# A nanobody against a streptococcal RusA endonuclease

The target was a RusA family crossover junction endodeoxyribonuclease from Streptococcus.

Target sequence: MKLTLNIEPKPQSRPRLAVVRGRASAYEKNDMRLWRRQCALLVRNQWKGKKHDAALKVKATFYIKPTKQLLNTKYKRPMLEAETIPVATLPDTDNYIKSLFDSISDAGCVWTDDGRVSEIWAKKVYSLNPRIEVEIEELHE

Starting nanobody, numbered sequentially along the chain: QVQLQESGGGLVQAGGSLRLSCAVSGISIGGYNFYWYRQAPGKQRELVAIISSQTEPAYADSAKGRFTISRDNTKNTVYLQMDNLKPEDTAVYYCNAFKRGRSYWGQGTQVTVSS

The two are predicted to dock like this:
């Protein structure tokens, strides 16, 4: 099943530390929490399949907004519009996968646990239309 | 040329109501998913409501029970009915049409809720 999530991709941020009762404790930034909530709402709104409890393959494409420099580079505009320019800078692709998978788990309707994902294929590309496209299918045994 | 024009914003007292309209030209709304977003000063844009042709409307937790998204295909217009408004609802509200990687945005309408 294919999902098209109308949200700007956001990489998993590092936990912040705070002192609670004299001990260090990790916590998540409010903007990361808000983003994950919105992504989960989009997943839950679009998901019409069954809740998977079998081994899964996931294919994800992260459509990243262009830098100001790229927007101002006229000769690259056709490639930008075709969504063929790979993103080869930080943040790392695995941080985008982490925030996506956490959001899919929070939606509660797609899989019992992200541990069911046995195969992942992912890429990040520049796009004038930031979004996440994800395909989720069962692996045949 | 696709255009989305929001209207219906303004100043309202807490507990009051507003109806936002998103008038659409250049495309038929029946083929698109529509979103209302809002952005308060100094905050990130946040999703408020979703309407599609294929699913029931959905709402962010902050909007549930108070806001209603709807569409009128004959007027090619999407609406956001906002009831029991709170000062926290103060923001610029944006309409967004989305289909197959194509995205169109309006310029926004200001909603200000006084205490």
């Amino acid at each position: 099943m294919k999902l098209t999530l109308n949200i700007e991709p956001k990489p998993q941020s590092r936990p912040r530390l705070a002192v609670v009762r004299g001990r260090a404790s990790a916590y998540e930034k409010n903007d990361m929490r808000l983003w994950r909530r919105q992504c989960a709402l989009l997943v839950r709104n679009q998901w019409k399949g069954k809740k998977h409890d079998a081994a899964l393959k996931v294919k994800a494409t992260f459509y990243i907004k262009p830098t100001k420099q790229l927007l101002n580079t006229k000769y690259k505009r056709p490639m930008l519009e075709a969504e063929t320019i790979p993103v080869a800078t930080l943040p790392d692709t695995d941080n985008y996968i982490k925030s996506l998978f956490d959001s899919i788990s929070d939606a509660g309707c797609v899989w019992t646990d992200d541990g069911r994902v046995s195969e992942i294929w992912a890429k990040k590309v520049y796009s004038l239309n930031p979004r996440i496209e994800v395909e989720i299918e069962e692996l045949h045994e | 040329q696709v255009q989305l024009q929001e209207s219906g914003g303004g100043l309202v007292q807490a507990g009051g109501s507003l109806r936002l309209s998103c008038a659409v030209s250049g495309i038929s709304i029946g083929g698109y998913n529509f979103y209302w977003y809002r952005q308060a000063p100094g905050k990130q844009r946040e999703l408020v409501a979703i309407i599609s042709s294929q699913t029931e409307p959905a709402y962010a937790d902050s909007a549930k029970g108070r806001f209603t998204i709807s569409r009128d295909n004959t007027k090619n217009t999407v609406y956001l009915q906002m009831d029991n408004l709170k000062p926290e609802d103060t923001a610029v509200y944006y309409c967004n049409a989305f289909k197959r990687g194509r995205s169109y945005w309006g310029q926004g309408t200001q909603v200000t809720v006084s205490s």

All structures and mutational effects here were inferred from computed models of the complex, and none was measured.

## The CDR loops and the target's N-terminal segment

The first mutant, N to F at position 33 in CDR1 with S to N at position 52 in CDR2, was predicted to be strongly affinity-lowering. Neither original residue had a stable contact with the target, yet the mutant could not be placed reliably. The contacts offered no explanation.

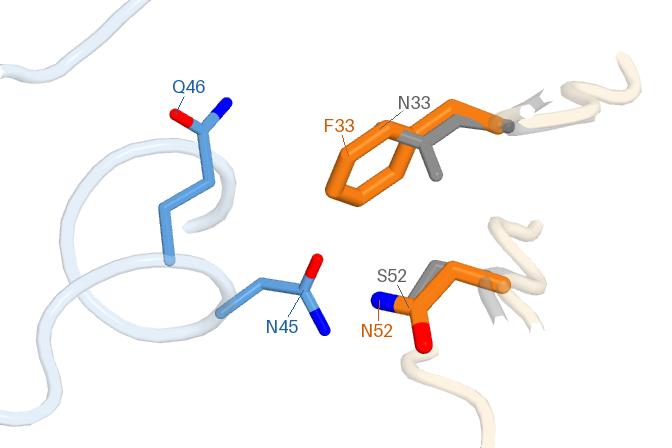
Binder positions 33 (N to F) and 52 (S to N), overlaid on the reference pose near target N45 and Q46, with old side chains gray, new ones orange and target residues blue. These views use one predicted model apiece and draw its polar contacts as dashes; only those that persist from model to model count as bonds in the text.

With E to T at position 56 in CDR2 and F to N at position 98 in CDR3, modelled binding deteriorated. Binder E56 had only grazed target N45, but F98 had lain against target T4, N6 and R131. In a shifted pose, the new asparagine hydrogen-bonded to the T4 backbone, perhaps a poor return for the lost ring.

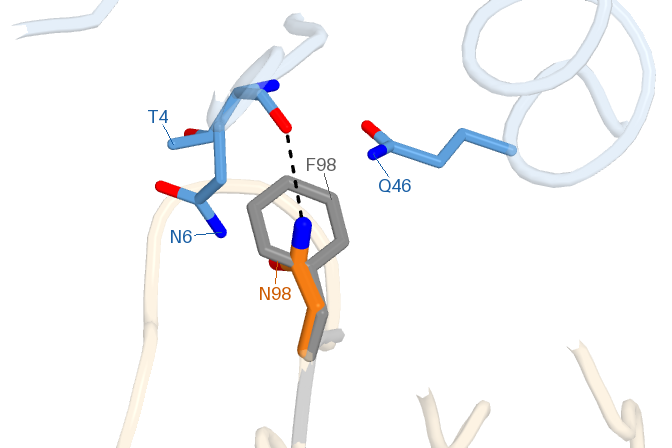
F to N at position 98 near target T4, N6 and Q46, with the old binder overlaid on the new pose.

After Q to W at position 54 in CDR2 and F to L at position 98, predicted affinity sank far below that of the reference, still the starting design. Binder Q54 had just reached target K48. No trustworthy complex emerged to show whether the bulky indole or the smaller residue at 98 was responsible.

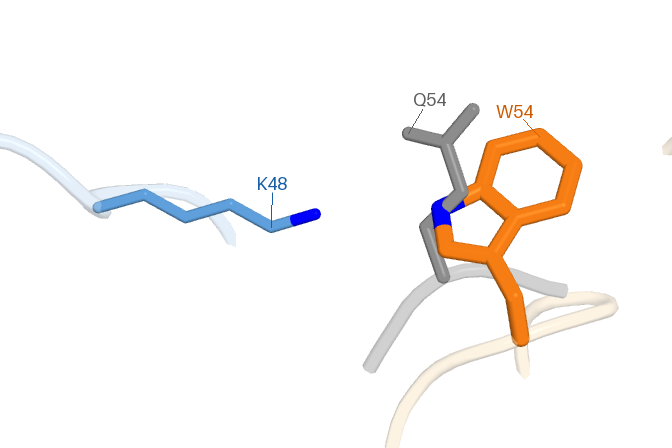
Q to W at position 54, overlaid on the reference pose beside target K48.

Introducing F to L at position 98 with S to N at position 103, both in CDR3, raised predicted affinity, and this mutant became the reference. Binder L98 rested against target T4 and Q46, giving up N6 and R131. Where the serine had brushed target N129, N103 hydrogen-bonded to target N6.

The pose shifted too: binder N33 and Y35 replaced T55 as hydrogen-bond partners of target N45, and binder Y37 replaced Y35 against target N6. The same rearrangement had accompanied asparagine at 98, so it was evidently insufficient alone. Leucine had now appeared in both a loss and a gain, suggesting that its partner mutation mattered.

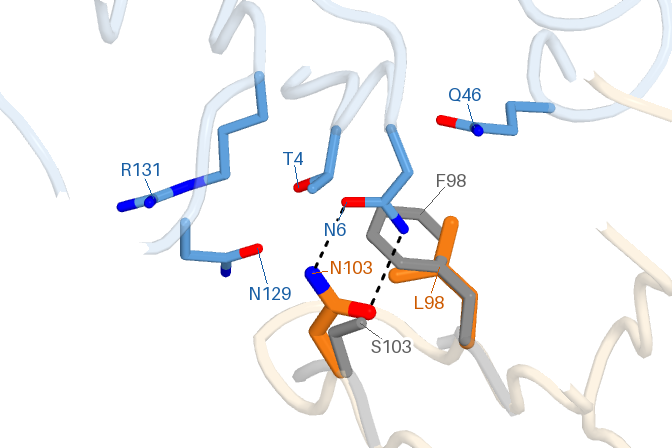
F to L at position 98 and S to N at position 103 near target T4, N6, Q46, N129 and R131, with the old binder overlaid on the new pose.

## Around target N45 and Q46

The mutant carrying N to A at position 33 and Y to V at position 35, both in CDR1, was expected to bind much less tightly than the new reference. Neither replacement could offer a side-chain hydrogen bond to target N45, and valine would cover less of target L42 than the tyrosine had. That remained an inference, since the binding mode was unresolved.

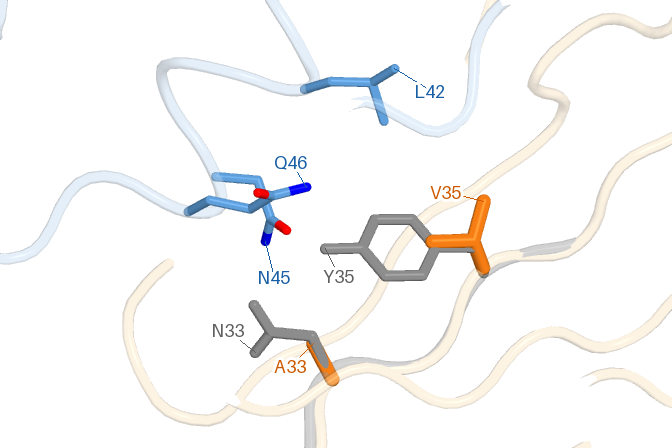
N to A at position 33 and Y to V at position 35, overlaid on the reference pose near target L42, N45 and Q46.

For N to D at position 33, Y to H at position 35 and L to Y at position 98, computed affinity was far lower. No convincing pose was found. Polar replacements facing target N45 were not enough here, although the larger ring at 98 might also have crowded target T4 and Q46.

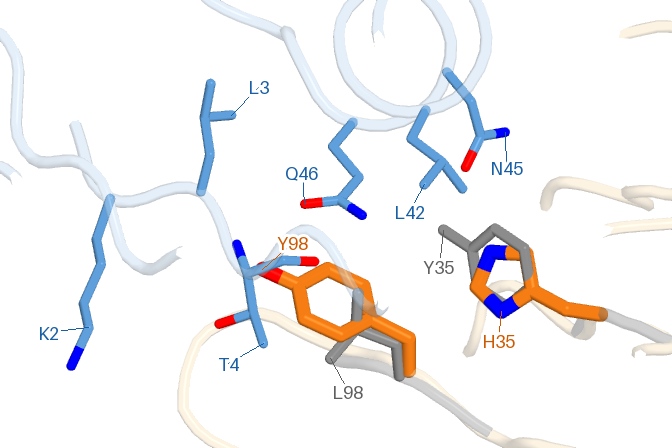
L to Y at position 98 and Y to H at position 35, overlaid on the reference pose near target T4, L42, N45 and Q46.

The pairing of L to Q at position 98 with N to S at position 103 was predicted to be sharply affinity-lowering. In a shifted pose, the glutamine hydrogen-bonded to target Q46 and the T4 backbone, while the serine kept a bond to target N6. Polar groups must shed water to pair up, so these bonds may not have repaid the loss of leucine's nonpolar packing.

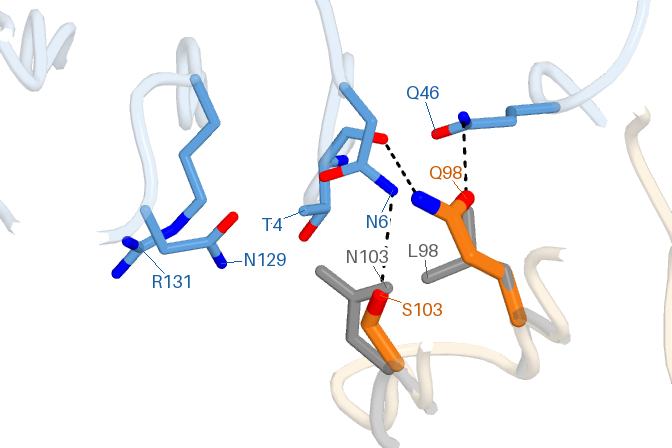
L to Q at position 98 and N to S at position 103, with target T4, N6, Q46, N129 and R131.

With N to H at position 33, I to L at position 50 in CDR2 and N to T at position 103, modelled binding deteriorated badly. The asparagines had bonded to target N45 and N6, and binder I50 had sat against L41 and N45 on the target helix. Even modest changes of shape may have been too much at all these sites together, but the mutant's placement was too uncertain to tell.

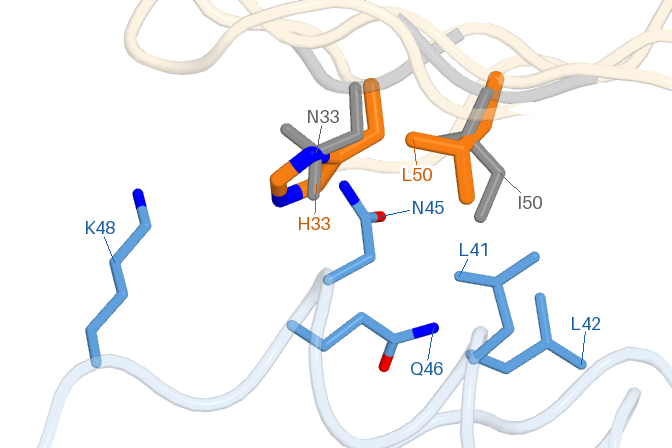
I to L at position 50 and N to H at position 33, with target L41, L42, N45, Q46 and K48.

## The rim of the interface

After P to I at position 57 in CDR2 and R to D at position 100 in CDR3, predicted affinity rose above the reference, and both mutations were carried forward. Neither position touched the target consistently, before or after, so direct contacts did not explain the gain. Altered loop flexibility or overall charge might have contributed.

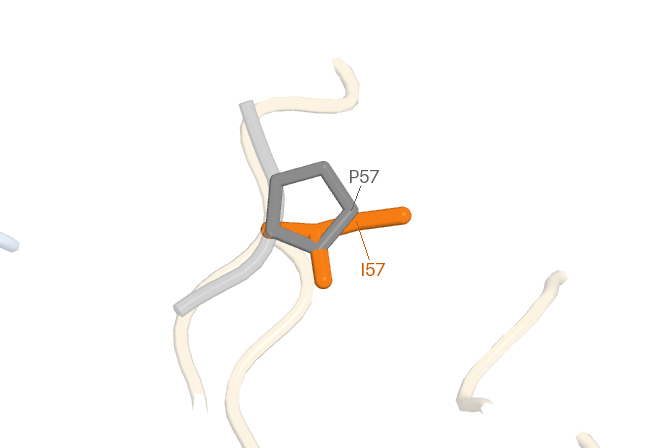
P to I at position 57, with no target residue near enough to draw.

Introducing N to E at position 33 and G to P at position 101 in CDR3 lowered predicted affinity. Position 33 traded its hydrogen bond with target N45 for a salt bridge to target K48, and binder D100 gained one to target K2. Binder Y35 bonded to target Q46 but stopped packing against N45, while position 101 lost its light touch on target T4. The salt bridges, possibly weakened by solvent, seemed not to offset the losses at N45 or proline's constraint on the loop.

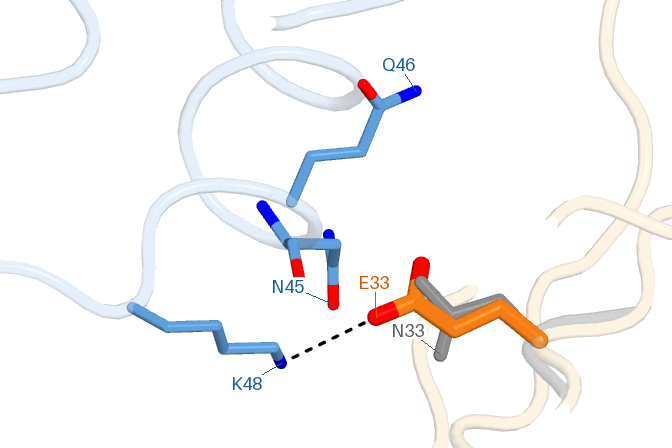
N to E at position 33, with target N45, Q46 and K48.

## The target helix and the N6 loop

The mutant with Y to L at position 35, N to L at position 96 in CDR3 and N to T at position 103 was expected to bind less tightly than the reference. It adopted a different pose, in which L35 only skimmed target Q38, T103 only skimmed target N45, and L96 had no stable partner. Losing these positions' hydrogen bonds to target N45 and N6 plausibly removed what had oriented the binder.

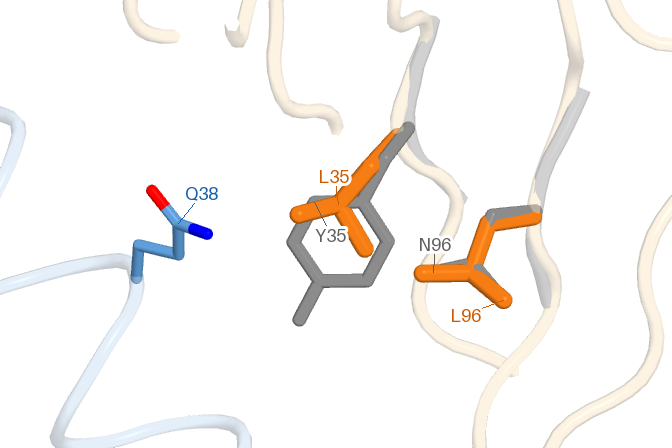
Y to L at position 35 and N to L at position 96 with target Q38, the old binder overlaid on the new pose.

For Y to F at position 35 with I to G at position 50, computed affinity was far lower, and no dependable complex emerged. Phenylalanine kept the ring but lacked the hydroxyl for bonding to target N45, while glycine removed the side chain covering target L41. Either loss could have been responsible.

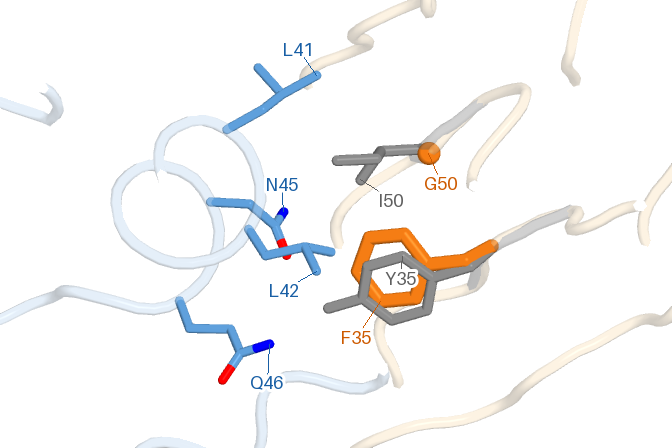
Y to F at position 35 and I to G at position 50, overlaid on the reference pose near target L41, L42, N45 and Q46.

The combination of I to S at position 50 and N to Q at position 103 was predicted to be affinity-lowering. The serine hydrogen-bonded to target N45 but no longer contacted L41. The longer glutamine still bonded to target N6, yet binder Y37 lost its bond to that residue's backbone. A small polar group was probably a poor match for the helix's leucine.

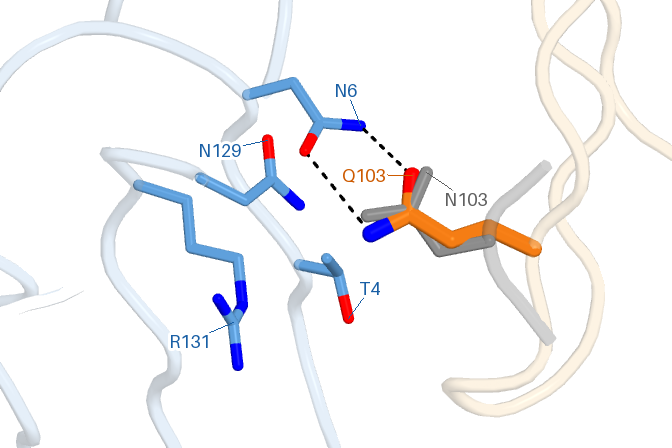
N to Q at position 103, with target T4, N6, N129 and R131.

With Y to Q at position 35 and I to W at position 50, modelled binding deteriorated severely, leaving the pose undetermined. Both original side chains had lain against the helix around target N45. Removing a ring at one position and adding a larger one at the other presumably spoiled that fit.

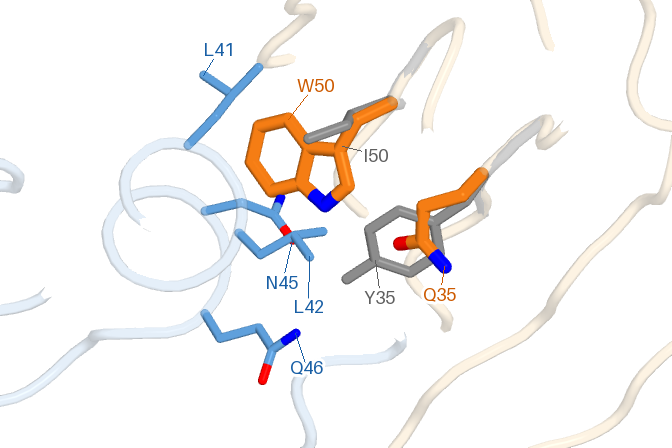
I to W at position 50 and Y to Q at position 35, overlaid on the reference pose near target L41, L42, N45 and Q46.

After S to T at position 53, T to G at position 55 and A to D at position 58, all in CDR2, predicted affinity rose, and the mutant became the reference. Position 53 still only grazed target K48, and 55 still had no regular contact. Binder D58 packed against target L41, which the alanine had scarcely reached. That contact or glycine's backbone freedom may have helped, but neither was tested alone.

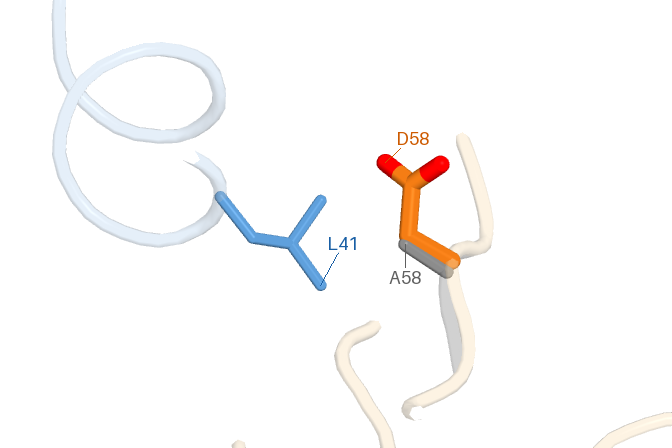
A to D at position 58, beside target L41.

## The interface as a whole

This last mutant was the best overall, predicted to bind far better than the starting design. It carried T53, G55, I57, D58, L98, D100 and N103.

Final nanobody: QVQLQESGGGLVQAGGSLRLSCAVSGISIGGYNFYWYRQAPGKQRELVAIISTQGEIDYADSAKGRFTISRDNTKNTVYLQMDNLKPEDTAVYYCNALKDGRNYWGQGTQVTVSS

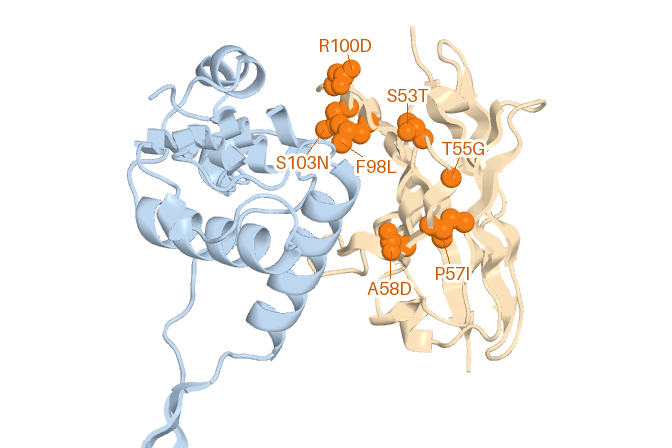
The final complex, with the target pale blue, the binder pale orange and side chains that differ from the start as orange spheres.

The predictions favored a binder that held both the target helix and the N-terminal segment. On the helix, binder Y35 supplied a ring against target L42 and a hydrogen bond to N45, while aliphatic L47 and I50, joined by D58, covered target L41. The framework added a backbone bond from L47 to target Q38 and a salt bridge from D61 to target R37.

At target N6, the favored arrangement was short amides at binder positions 96 and 103, with aromatic Y37 and W105 alongside. Nearby, nonpolar binder L98 lay across target T4 and Q46, and binder Q44 met target E8.

The predictions disfavored every mutant that replaced binder N33, Y35 or I50, or put a polar side chain at 98, although these mutations always came with others. On balance, they favored preserving close packing and the hydrogen bonds to target N6 and N45, and avoiding new polar contacts made at their expense.